Q: The target is a YhcH/YjgK/YiaL family protein from Bacilli, with this sequence: MIIDAIANLSHYTKLFPTIPEALETMNSIEHQELGKKYFFKGGYFFFQEGATKPIEEAQFEAHRKYADLQIVLKGEEYIAWNKLTDLTEVLPYDSEKDVQKFVGQNTHKMKISEGMAYICFPWDGHQAVFHVDQPLHFMKAVIKLELNTK

The starting binder is a nanobody, numbered sequentially along its chain: QVQLVETGGGLVQAGGSLRLSCVASGGTSGIFQMGWFRQAPGKERDFVAGILVFASTTYYQDSVKGRFTISRDNAKNTVYLQMNSLKPEDTAVYYCKANAATSGGGIIVYGVWGRGTLVTVSS

A: All structures and effects discussed here are computed predictions of the interface, not measurements.

Q: Binder G50, in CDR2, grazes target N27. In the model, does G50S tighten or loosen the complex?

A: It loosens it greatly, leaving no reliable pose. There may be no room for a side chain here. The starting design remains the baseline.

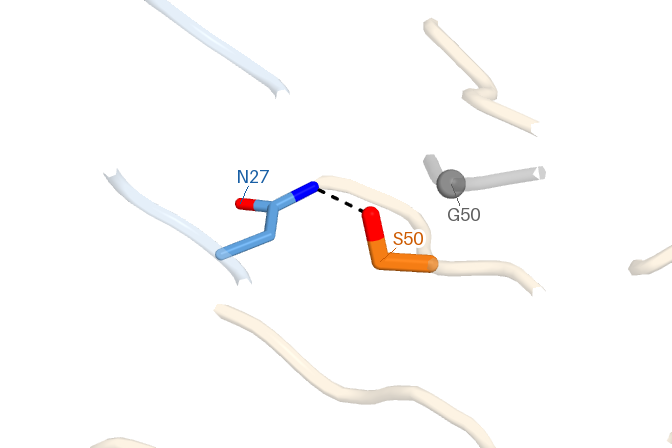
G50S near target N27, with the old side chain gray, the new one orange and target residues blue. Only one of the repeated predictions is pictured each time, with dashes for its possible hydrogen bonds; the text follows the consensus of the predictions, so the two can differ.

Q: Next come F32W, I51V, K97R and G104A together. F32 in CDR1 packs against target F47 and L73, and K97 in CDR3 hydrogen-bonds to the target backbone at N27 and I29. I51 and G104 brush target N27 and E49, respectively. How is this mutant classified?

A: As affinity-reducing in the prediction, so it is dropped. W32 adds target M26, and R97 forms a salt bridge with target E30 but loses the N27 bond. Binder W113 stops packing against E30, and A104 makes no lasting contact. No single mutation can be blamed.

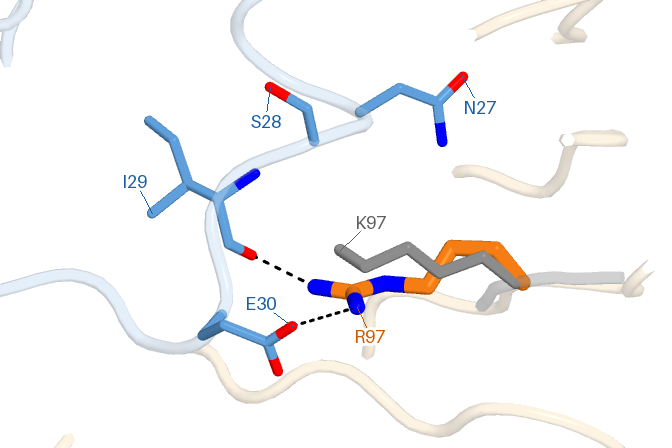
K97R beside target N27, S28, I29 and E30.

Q: T102, in CDR3, has no consistent contact with the target. What is the expected outcome of T102I?

A: Likely much improved, and it becomes the baseline. I102 itself only skims target M139, but binder F32 gains target M26, the G104 backbone bonds to target E49, and Y110 meets target H31. The more hydrophobic residue may settle the loop so that other residues fit better.

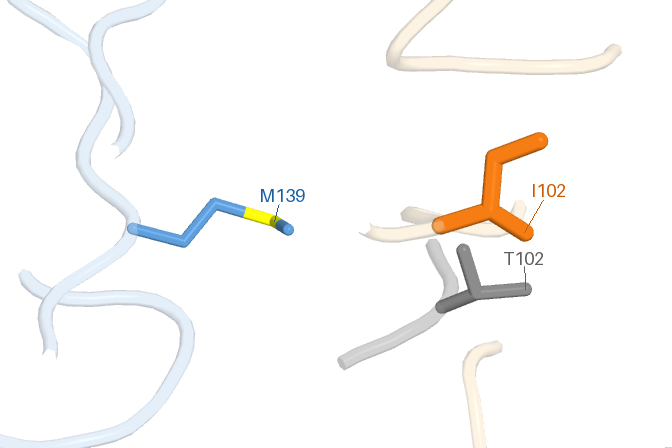
T102I beside target M139.

Q: G35, in CDR1, lightly touches target N27. Where does G35A stand in predicted binding?

A: Behind the baseline, which stays. The new methyl group presses on N27, and the hydrogen bond from binder Q33 shifts from that residue's backbone to its side chain. The extra contact may amount to crowding.

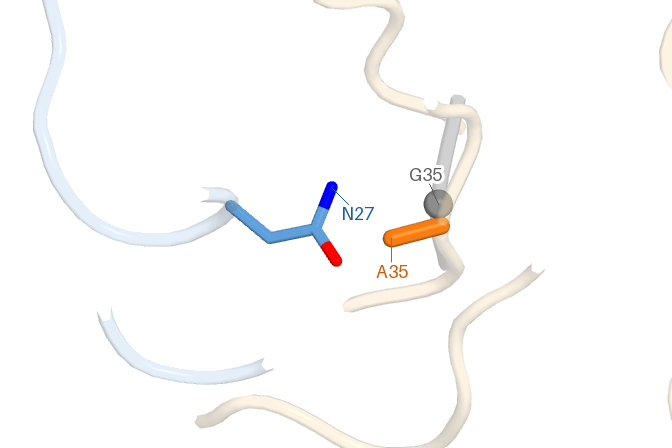
G35A beside target N27.

Q: K97 bonds to the backbone of target N27 and I29. Is K97G predicted to strengthen or weaken binding?

A: To weaken it severely, with no dependable pose, so lysine stays. Its amine probably anchors the binder to backbone carbonyls, which glycine cannot reach.

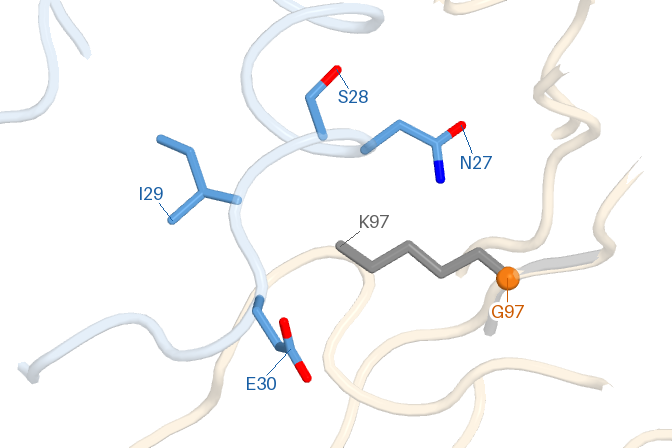
K97G laid onto the baseline pose, with target N27, S28, I29 and E30.

Q: G50 sits at the edge of target N27, and G106 in CDR3 makes a backbone-to-backbone bond with target L34. Is G50D with G106A favourable in the model?

A: Strongly unfavourable, and both are discarded. No convincing complex emerges. Since serine alone was disruptive at 50, aspartate is the likelier cause, though this pair cannot prove it.

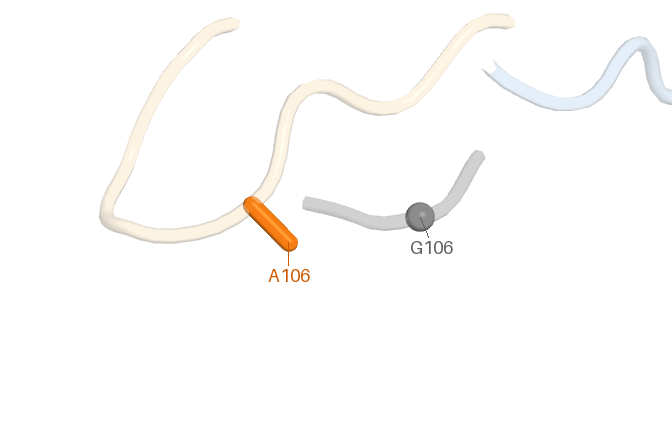
G106A laid onto the baseline pose, with no target residue near enough to draw.

Q: G111, in CDR3, pairs its backbone with that of target E30. Does G111S tighten or loosen the modelled complex?

A: Neither, so glycine stays. Serine rests against E30 and hydrogen-bonds to target H31, apparently trading the old bond for others of similar worth.

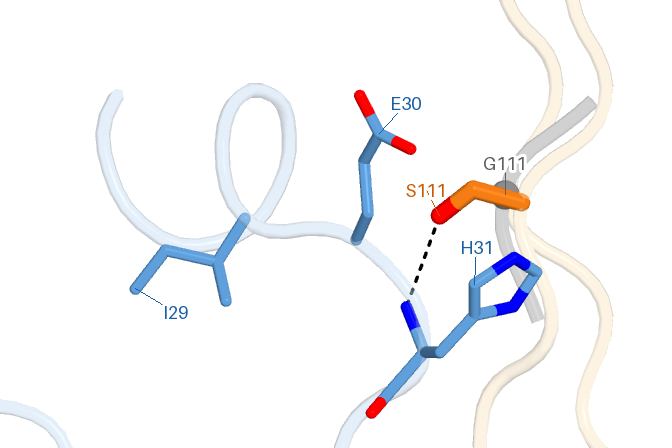
G111S with target I29, E30 and H31.

Q: T57, in CDR2, bonds to the backbone of target I6, and G106 to that of target L34. How does T57F with G106R classify?

A: As affinity-enhancing in the model, making a new baseline. F57 gives up the hydrogen bond and covers target L9, S10, T13, I19 and L23, a largely hydrophobic helical patch that suits a nonpolar ring. R106 keeps the backbone bond and adds a salt bridge to target E33, while binder F54 reaches target E114. This mutant alone cannot divide the credit.

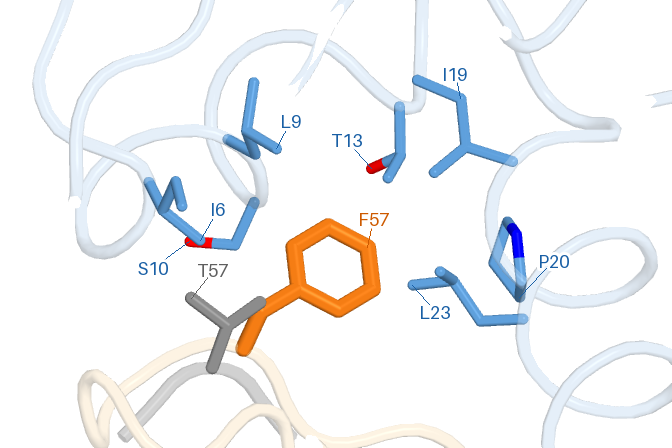
T57F with target I6, L9, S10, T13, I19, P20 and L23.

Q: In CDR2, L52 contacts target I6 and L23, while Y59 lies over target P20, L23, E24 and N27 and hydrogen-bonds to N27. In CDR3, I108 bonds to the target Q32 backbone and touches target E33, L34, F47 and M139, and Y110 meets target H31. What is expected of L52D, Y59F, I108P and Y110F together?

A: Binding is likely impaired, and the baseline holds. D52 brings a charge to a hydrophobic surface and hardly touches it. F59 lacks the hydroxyl that bonded to N27, and P108 lacks a backbone NH and loses the Q32 bond. F110 moves to target Q32, L34 and F47, and binder R45 gains a salt bridge to target E30, but the losses seem to outweigh this rearrangement.

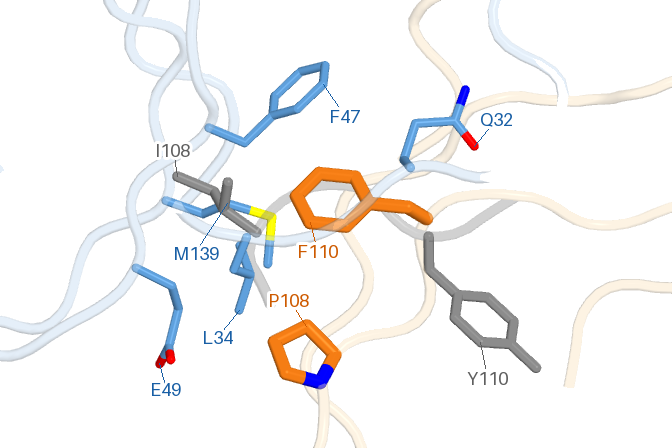
I108P and Y110F, with the old binder laid onto the new pose, near target Q32, L34, F47, E49 and M139.

Q: G50, Y59 and K97 all meet target N27, and S56 in CDR2 brushes target A7. Where does the model place G50L, S56Y, Y59F and K97H combined?

A: Far behind the baseline, with no trustworthy pose, so none is kept. Three mutations disturb the surroundings of N27, two at positions already shown to be sensitive, but their effects cannot be separated.

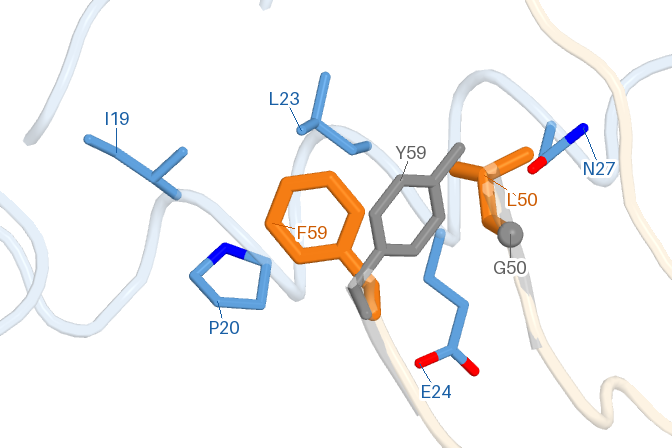
Y59F and G50L laid onto the baseline pose, with target I19, P20, L23, E24 and N27.

Q: Q33, in CDR1, bonds to the backbone of target L23 and N27 and lies against target M26 and N27. A55 in CDR2 has no steady contact, F57 covers the helical patch, and Y110 touches target H31. Are Q33L, A55S, F57L and Y110Q together predicted to strengthen or weaken binding?

A: To strengthen it, and all four enter the baseline. L33 keeps the packing without the hydrogen bonds, while binder N99 gains a bond to target N27. S55 touches target I6, L57 retains the patch except I19, and Q110 only skims target E30 and H31. Binder F37 and F47 withdraw from N27, and F54 from I6. Repacking around N27 may help, but no mutation is isolated.

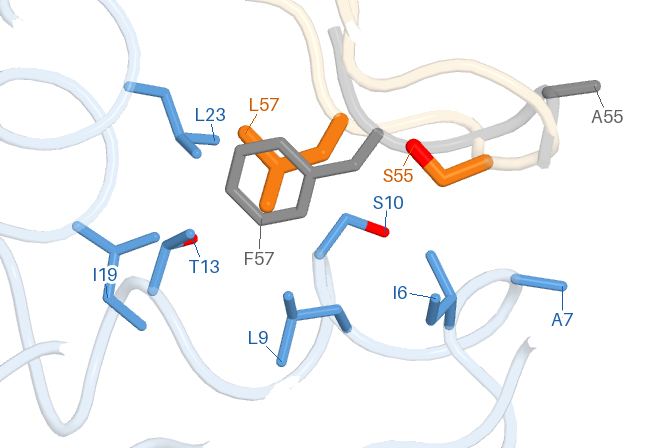
F57L and A55S with target I6, A7, L9, S10, T13, I19 and L23.

Q: In CDR2, F54 now just brushes target I6 and A7, and S56 hydrogen-bonds to target S10. Is F54W with S56Q favourable?

A: It looks neutral in the prediction and is not adopted. W54 stays peripheral, and Q56 loses the bond, only grazing A7 and S10. This edge seems tolerant of larger residues without rewarding them.

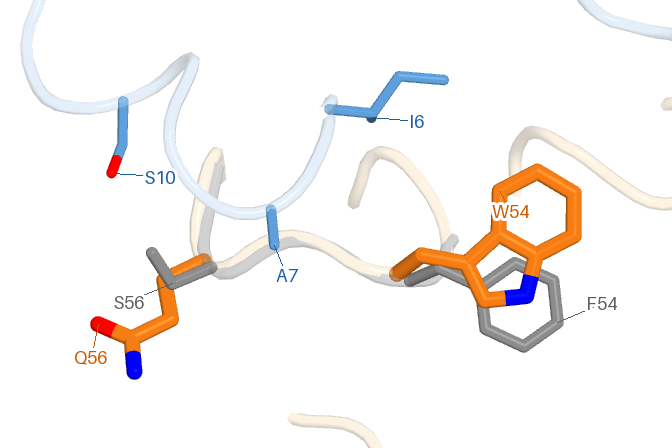
F54W and S56Q with target I6, A7 and S10.

Q: In CDR3, S103 hydrogen-bonds to target E49 and I107 rests on target H31. Do S103R and I107V tighten or loosen the modelled complex?

A: Neither, so the baseline stands. R103 lies against target M139 instead of pairing with E49, and V107 still reaches H31. Binder A101 loses a backbone bond to target K74, while R106 packs against target E33. These exchanges may cancel out.

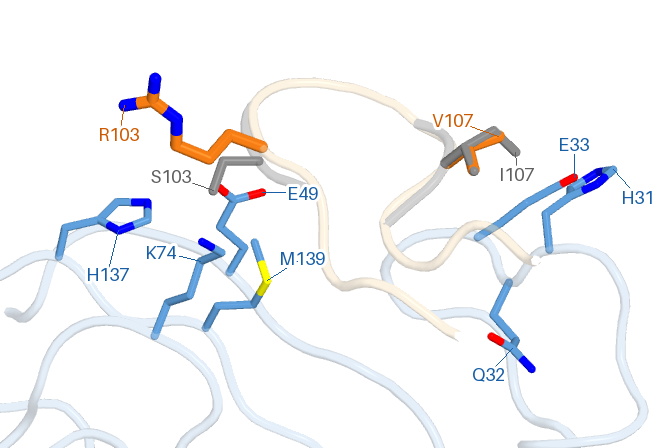
S103R and I107V with target H31, Q32, E33, E49, K74, H137 and M139.

Q: L57 contacts target L9, S10, T13 and L23. N99, in CDR3, bonds to target N27 and the backbone of target M26. How does L57I with N99G classify?

A: As sharply affinity-reducing in the model, with no credible pose, so both are dropped. Position 57 has accepted threonine, phenylalanine and leucine, which makes the loss of N99's hydrogen bonds the stronger suspect, although isoleucine could contribute.

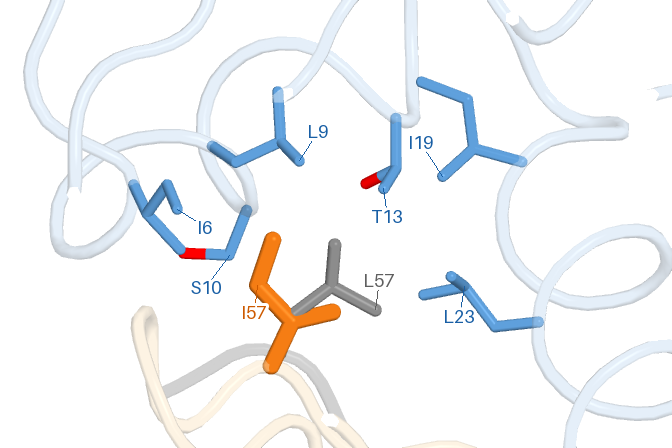
L57I laid onto the baseline pose, with target I6, L9, S10, T13, I19 and L23.

Q: R106 has a salt bridge to target E33 and a backbone bond to target L34. What is expected of the reversion R106G?

A: Binding is likely comparable, and arginine stays. The backbone bond survives, while the salt bridge and binder I108's contact with E33 go. The bridge apparently adds little, suggesting that the earlier gain from T57F with G106R came mainly from position 57.

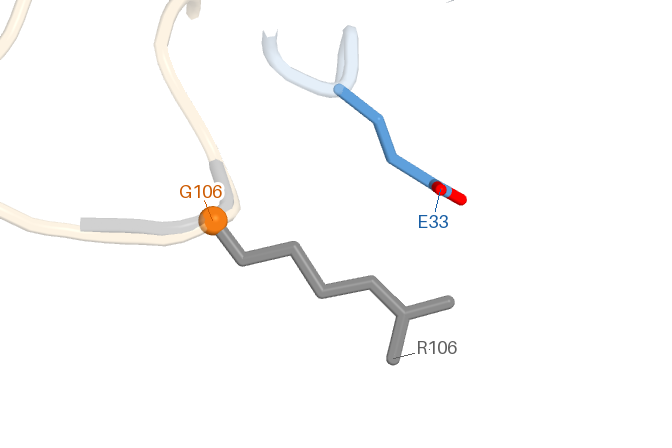
R106G beside target E33.

Q: F32 lies against target M26, F47 and L73. Where does F32G stand in predicted binding?

A: Far behind the baseline, and it is discarded. The model finds no reliable pose, probably because removing the ring leaves this hydrophobic cluster uncovered. Glycine may also make CDR1 more flexible.

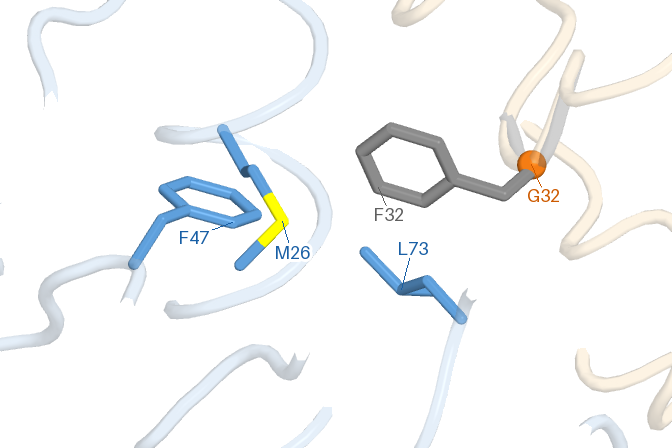
F32G laid onto the baseline pose, with target M26, F47 and L73.

Q: I108 pairs with the backbone of target Q32 and touches target E33, L34, F47 and M139. Is I108A predicted to strengthen or weaken binding?

A: Neither, so isoleucine stays. Alanine preserves the backbone bond and still reaches L34 and F47, while binder A101 picks up target M139. The backbone seems to matter more than bulk here, consistent with the poorer showing of the mutant containing proline.

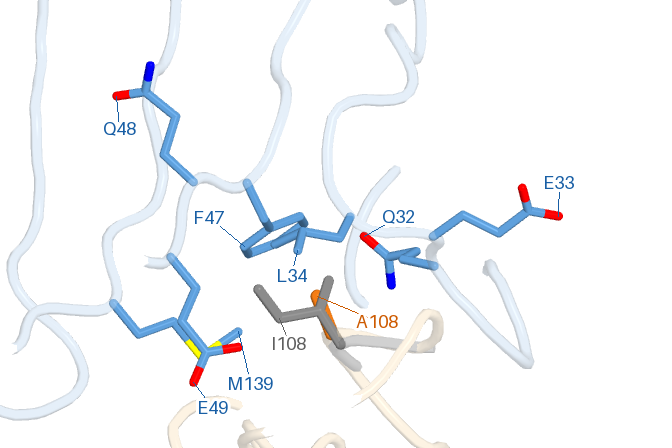
I108A with target Q32, E33, L34, F47, Q48, E49 and M139.

Q: Which design is best overall?

A: The one carrying Q33L, A55S, T57L, T102I, G106R and Y110Q. It has a confidently modelled interface and is predicted to bind far better than the start.

Its sequence is: QVQLVETGGGLVQAGGSLRLSCVASGGTSGIFLMGWFRQAPGKERDFVAGILVFSSLTYYQDSVKGRFTISRDNAKNTVYLQMNSLKPEDTAVYYCKANAAISGGRIIVQGVWGRGTLVTVSS

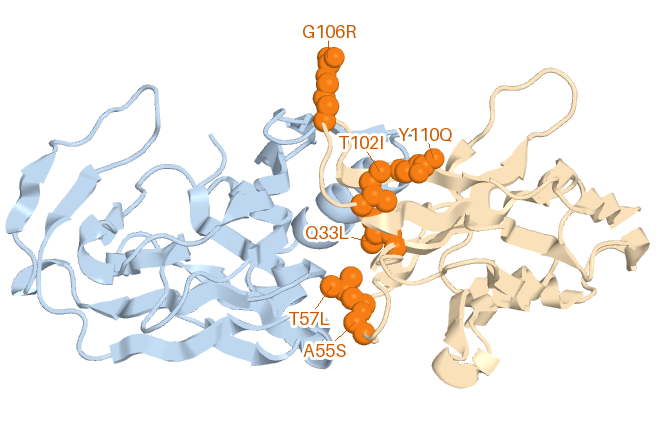
The whole final complex, with the target pale blue, the binder pale orange and side chains that differ from the start as orange spheres.

Q: What does this target want from a binder?

A: The predictions favour hydrophobic cover in two places: an aromatic ring at binder 32 against target M26, F47 and L73, and leucine or phenylalanine at 57 on the helical patch, with L52 alongside. Isoleucine at 102 gives the clearest single gain, probably indirectly.

Around target M26, N27 and I29, they favour hydrogen bonds from binder K97 and, on less direct evidence, N99 and Y59, with glycines at 35 and 50 leaving room. CDR3 positions 106, 108, 109 and 111 bond through their backbones along target E30 to L34, and the side chains at 106, 108 and 111 tolerate some change.

Extra bulk at 54 and 56 and the salt bridge to target E33 bring little predicted benefit. The predictions argue against crowding target N27 or stripping the side chains from binder F32 and K97 and, more tentatively, against a charge at 52 or proline at 108.